Interviewer: Which surface of the target does this binder cover?

Designer: A stretch of strands and loops on 6-phosphogluconolactonase from Staphylococcus, offering both backbone for hydrogen bonding and hydrophobic side chains. All structures and binding outcomes here are computed, not measured.

Interviewer: The target sequence is MRTIGYIGTYTKKEGKGIYRFELDEQTGKVTEVDTGFELEASTYVNQHNKFLYAINREGENCGIASLEILENGELKLINKCLASTEGTGCYVDISPDGKYIFESVYGAGLARIYEGES

The starting minibinder, of 64 residues, is GRVIPIRPEDDNVEENVAEFVDEFFPDIRVATVLLLDEDTGRSVLMEIEYDEDGRPVVRKARRR

Computed backbone of the complex, before any changes:
């Protein structure tokens, strides 16, 4: 069994993006940790099939970045939908069929919905 | 720090993930960790935060 980890973080200092690590399947040890994809404010990540969705902000524009999880665990950008100025999201979920992405925005009392990748 | 094994099938995997994140990412406030099993495509999403004593805990874990 091969397991790859992806980490979205909210830190006091600037984070670099989505971090990635691999597990040694025999020992469970983390064998590699690197910046899997540079992405500002990638504070929450989630997955549906081969797609990884992350919170993203560029300046005042907030929304979601969509990435493809490649065969080797690398992340490739598909799209960014940063159409809101009403605050950075804090939660991402995807409908079971992958058609809808749900985003919650802390403190603003709102949610945003996006079309999922296919 | 000590080596903390992360085995997705272990009963204590959540505690081990939380300790790993705490040790590797100082000054973190919250984190999400997605463990992806590449053979099956299934995953576990863990939300990590700190309790009142400053200890890292998994607040929520969801399988997909």

How do they meet?

Designer: The binder's second strand pairs with the backbone of target Ile4, Tyr6 and Gly8. Its helix covers target Phe21, Val30 and Val33, and its third strand lies against target Tyr44 and Asn46. Each trial mutates the baseline, meaning the best binder so far.

Interviewer: What happens with glutamine in place of Leu34 and tryptophan in place of Asp39?

Designer: They are expected to reduce affinity sharply. Binder Leu34 rests against target Tyr6 and Gln47, while Asp39 only grazes the target. The mutant cannot be placed reliably, so contacts cannot tell us which mutation matters.

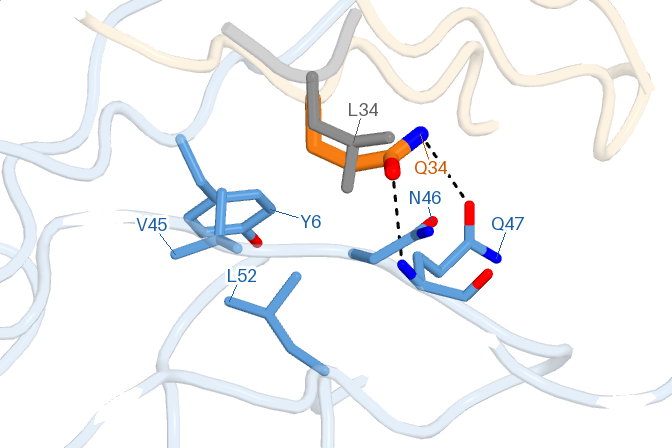
Glutamine in place of binder Leu34, with the old side chain gray, the new one orange, and target residues including Tyr6 and Gln47 blue. Only one of the repeated predictions is pictured each time, with dashes for its possible hydrogen bonds; a bond that most other predictions lack is treated as absent in the text.

Interviewer: And leucine in place of Phe20?

Designer: That is expected to enhance affinity greatly, and it becomes the baseline. On the helix, leucine keeps contact with target Phe21 and Val30 but leaves Val33, while binder Phe24 reaches target Val30 and binder Phe25 reaches target Phe21. The smaller side chain may let its neighbours settle onto this hydrophobic patch.

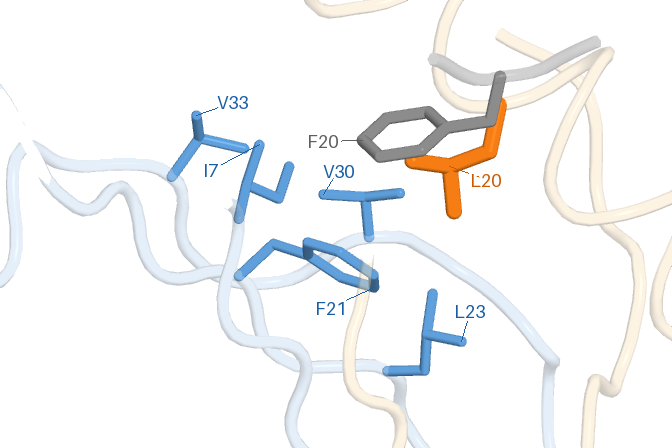
Leucine in place of binder Phe20, near target Phe21, Val30 and Val33.

Interviewer: What about leucine in place of Val30, with lysine in place of Leu45?

Designer: Expected affinity falls steeply. In the baseline, binder Val30 touches target Ile7, and binder Leu45 meets target Tyr44 and Asn46. No dependable arrangement emerges for the mutant, so crowding or a partly buried charge are only guesses.

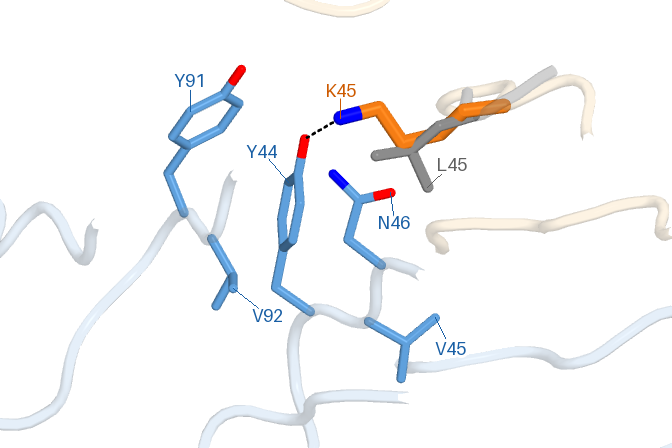
Lysine in place of binder Leu45, near target Tyr44 and Asn46.

Interviewer: Glycine in place of Ala31, methionine in place of Glu38 and threonine in place of Ser43?

Designer: Predicted affinity holds about level, and the baseline stays. Glycine loses contact with target Tyr10 and Thr43. Methionine gives up the salt bridge and backbone hydrogen bond to target Arg2 but reaches Glu71, and threonine settles against target Gln47. Gains and losses may cancel.

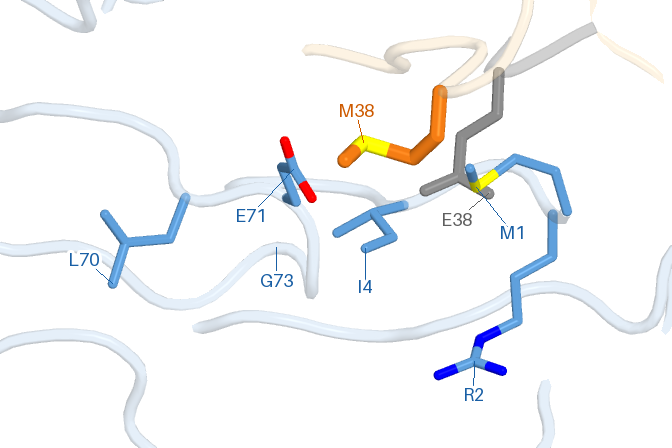
Methionine in place of binder Glu38, near target Arg2, Ile4 and Glu71.

Interviewer: How about phenylalanine in place of Ile4, and tryptophan in place of both Asp39 and Glu47?

Designer: Little change in affinity is expected, so none is kept. Phenylalanine gains a backbone hydrogen bond to target Gly28, and binder position 39 still touches target Met1. Binder Trp47 lies against target Tyr44 without glutamate's hydrogen bond.

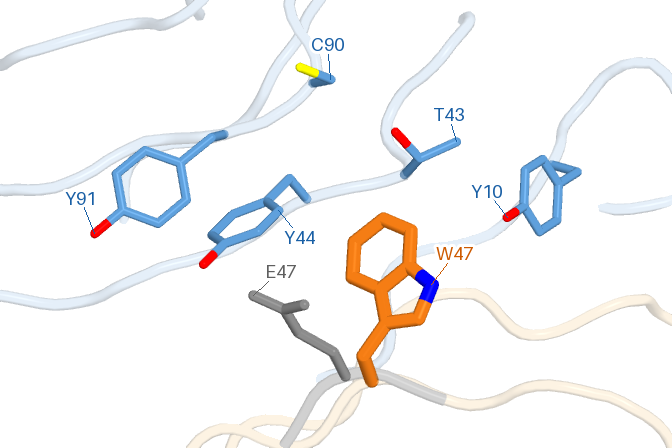
Tryptophan in place of binder Glu47, near target Tyr44.

Interviewer: Valine in place of Pro5, glutamate in place of Arg29 and threonine in place of Ser43?

Designer: Together they are expected to enhance affinity, and all carry forward. Valine sits more fully against target Gly28, and the binder's first strand gains backbone hydrogen bonds to target Gly28 and Val30. The other mutated positions keep their contacts. Valine generally suits strands better than proline, a plausible explanation that this trial does not isolate.

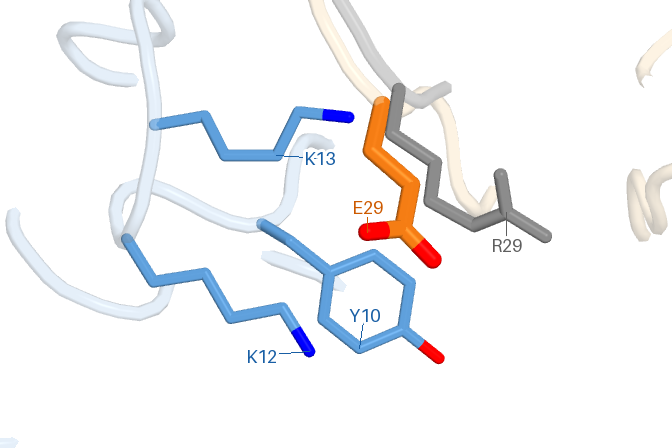
Glutamate in place of binder Arg29, near target Tyr10, Lys12 and Lys13.

Interviewer: What comes of histidine in place of Val5, with lysine in place of both Arg62 and Arg64?

Designer: That set is expected to reduce affinity. Histidine extends from target Gly28 to Thr27 and Lys29. On the binder's fourth strand, however, position 62 leaves target Tyr91 and position 64 loses its salt bridge to target Asp93, although binder Arg63 picks one up.

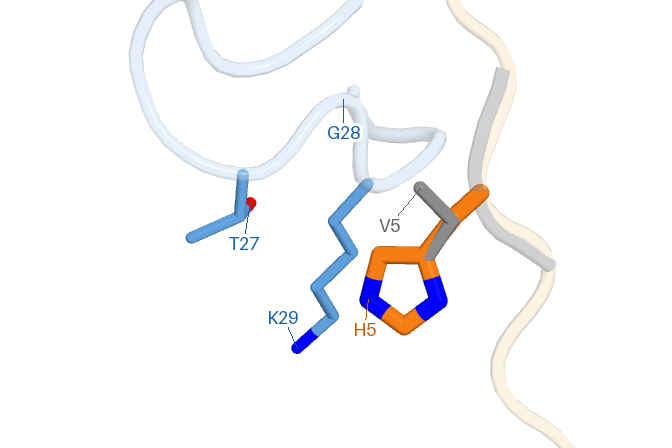
Histidine in place of binder Val5, near target Thr27, Gly28 and Lys29.

Interviewer: Isoleucine in place of Pro8?

Designer: Modelled affinity is much the same, so proline stays. This loop position loses contact with target Leu23, and the first strand loses contacts with target Val30. The contacts do not explain why that costs so little.

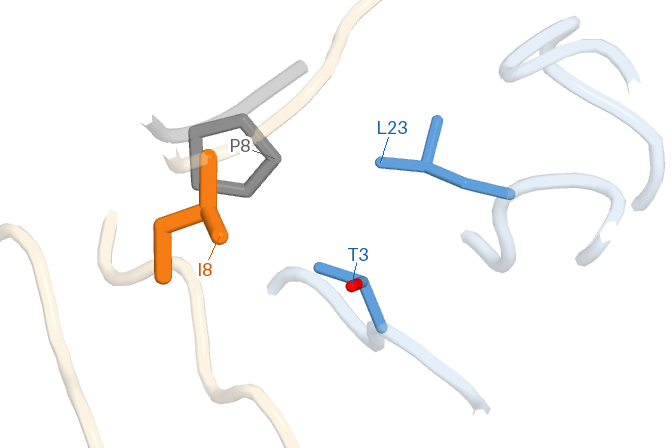
Isoleucine in place of binder Pro8, near target Thr3 and Leu23.

Interviewer: Methionine in place of Leu20, arginine in place of Glu29 and phenylalanine in place of Leu34?

Designer: A large reduction in affinity is expected. The original residues touch target Phe21 and Val30, Tyr10, and Asn46, respectively. With no trustworthy model of the new complex, the cause remains open.

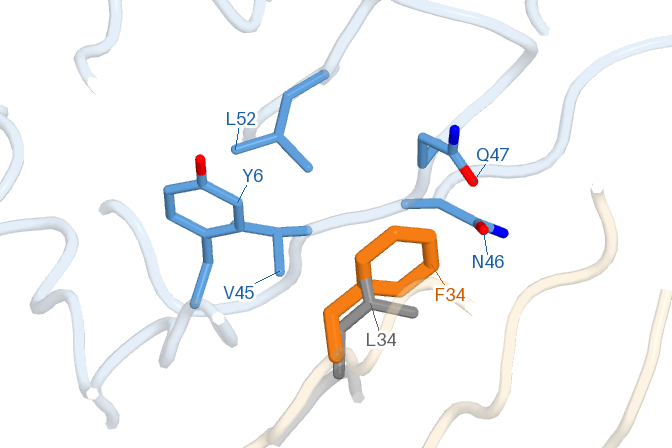
Phenylalanine in place of binder Leu34, near target Tyr6 and Asn46.

Interviewer: And threonine in place of Leu34, alone?

Designer: It is expected to reduce affinity greatly. Threonine keeps the backbone hydrogen bond to target Tyr6 but leans on that residue instead of Asn46. Further along, binder Glu38 loses its backbone bond to target Arg2 and its contact with target Ile4. Leucine's shape and hydrophobicity may help seat the whole strand.

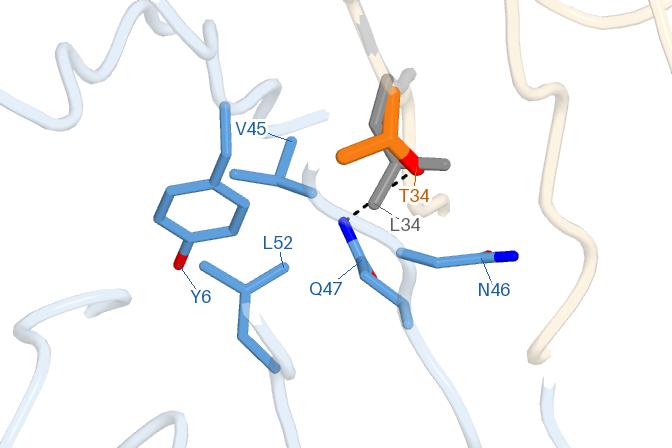
Threonine in place of binder Leu34, near target Tyr6 and Asn46.

Interviewer: Aspartate in place of Glu29?

Designer: Predicted affinity hardly moves, and glutamate stays. Aspartate keeps the contacts with target Tyr10 and adds a salt bridge to target Lys13. Such pairs often gain little when water competes for the charges, which may apply here.

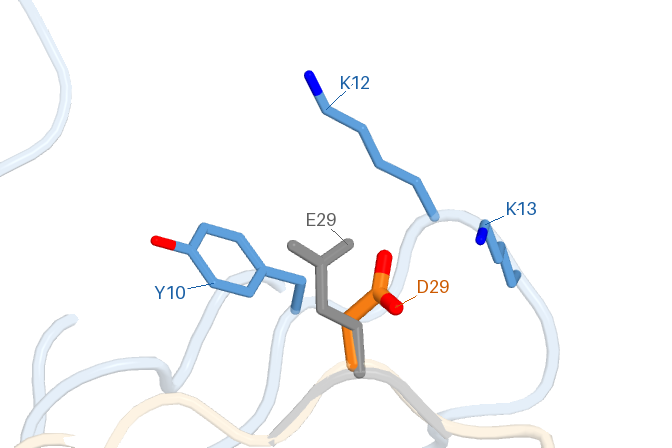
Aspartate in place of binder Glu29, near target Tyr10 and Lys13.

Interviewer: What about phenylalanine in place of Ile6 and glutamine in place of Leu36?

Designer: Affinity is expected to drop substantially. Phenylalanine still touches target Leu23 but loses Val30 and the backbone bond to Gly28. Glutamine retains its backbone bond to target Ile4 but leaves Gln47. Neighbours of binder position 6 also lose hydrogen bonds, suggesting a loosened first strand, though either mutation could be responsible.

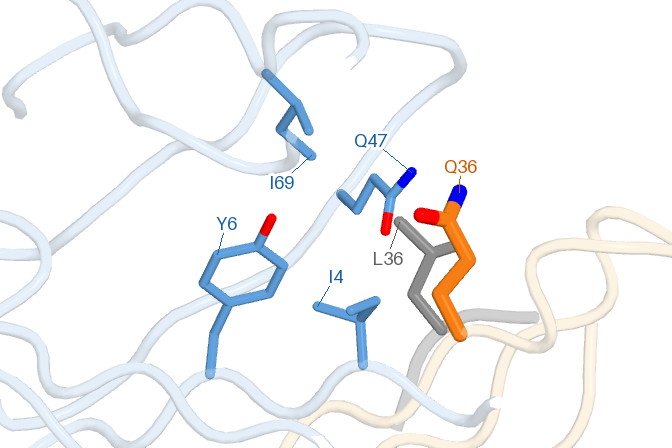
Glutamine in place of binder Leu36, near target Ile4 and Gln47.

Interviewer: Tyrosine in place of both Ile4 and Asp39, with glutamate in place of Leu34?

Designer: These are expected to reduce affinity. Binder position 4 shifts its backbone bond from target Val30 to Gly28, which binder Ile6 releases. Binder Tyr39 touches target Met1 without aspartate's hydrogen bond. Glutamate leaves target Asn46 and hydrogen-bonds to the backbone of Gln47, perhaps partly offsetting the loss of leucine.

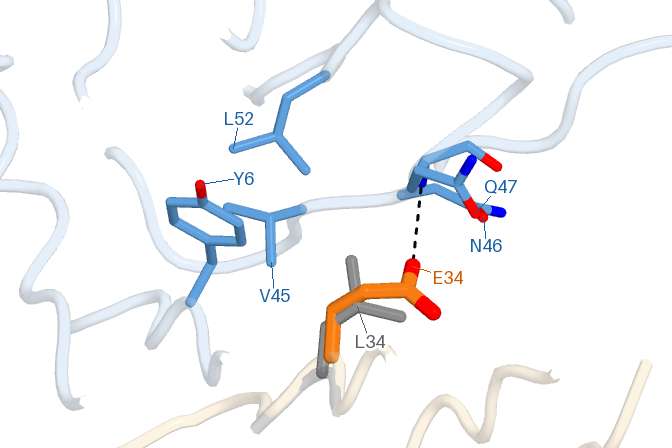
Glutamate in place of binder Leu34, near target Tyr6, Asn46 and Gln47.

Interviewer: Alanine in place of Ile4 and arginine in place of Leu34?

Designer: The pair is expected to reduce affinity severely. In the baseline, these positions bond to the backbone of target Val30 and Tyr6, respectively. The mutant's placement is too uncertain to compare, though it again lacks Leu34.

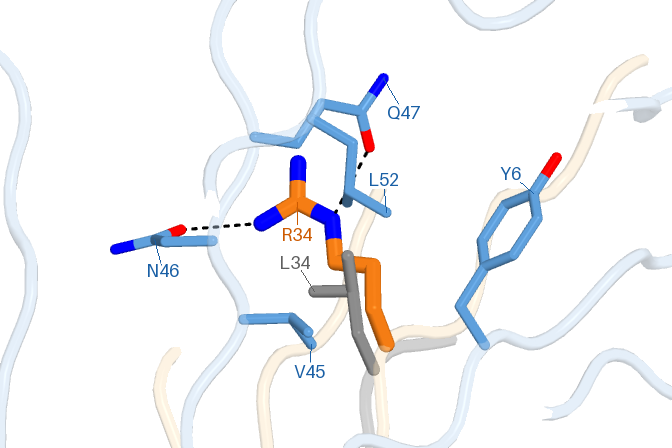
Arginine in place of binder Leu34, near target Tyr6 and Gln47.

Interviewer: Valine in place of Ile4 and methionine in place of Phe25?

Designer: This combination is expected to enhance affinity and becomes the baseline. Valine keeps the backbone bond to target Val30 while losing the packing there. Methionine, just past the helix, covers target Ile7, Tyr19 and Val33 as phenylalanine does, and binder Phe24 shifts from target Val30 to Thr31 and Glu32. Methionine's flexibility may improve the fit, but neither mutation is tested alone.

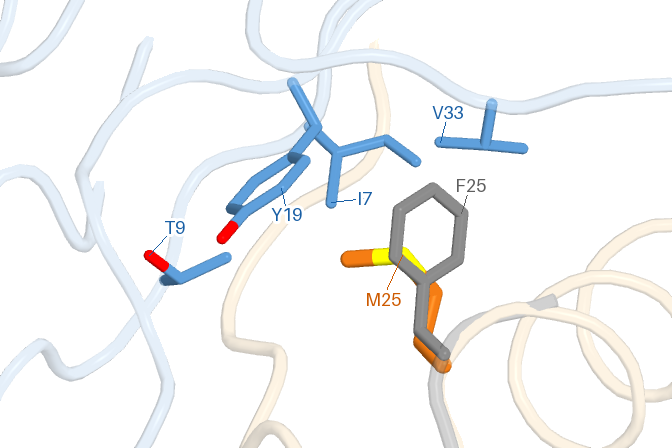
Methionine in place of binder Phe25, near target Ile7, Tyr19 and Val33.

Interviewer: Leucine in place of Arg62?

Designer: Expected affinity is essentially unchanged, so arginine remains. Leucine loses the hydrogen bond to target Tyr91 and the salt bridge to Asp93, and finds no lasting partner. Those contacts seem dispensable.

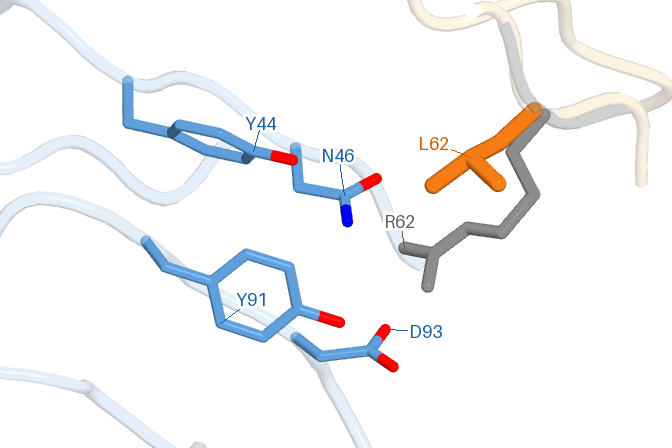
Leucine in place of binder Arg62, near target Tyr91 and Asp93.

Interviewer: Which design comes out best overall?

Designer: The one carrying Val4, Val5, Leu20, Met25, Glu29 and Thr43, which together are expected to enhance affinity greatly over the start. Its interface is predicted with confidence, and its sequence is GRVVVIRPEDDNVEENVAELVDEFMPDIEVATVLLLDEDTGRTVLMEIEYDEDGRPVVRKARRR

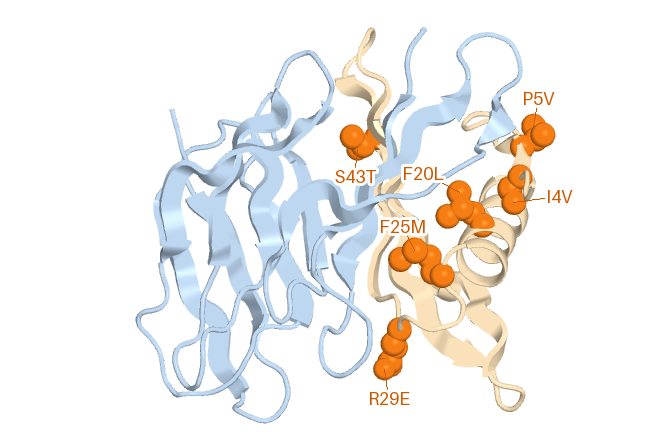
The final complex, with the target pale blue, the binder pale orange and side chains that differ from the start as orange spheres.

Interviewer: So what does this target want from a binder?

Designer: The predictions favor strand pairing backed by well-fitted hydrophobic side chains. Binder positions 31 to 38 follow the target backbone from Gly8 to Arg2, with leucine preferred at 34. Every trial replacing it fares worse, although only threonine is tested alone. Binder Val4, Val5 and Ile6 supply branched, strand-forming residues along target Gly28 to Val30.

Over the target's hydrophobic patch, the predictions favor leucine rather than phenylalanine at binder position 20, and methionine at 25 in company with Val4. They give less direct reason to avoid polar replacements for binder Leu36 and Leu45, or extra bulk at 6 and 30, since those mutations come in pairs. Adding or removing a peripheral salt bridge, at binder position 29 or 62, makes little predicted difference.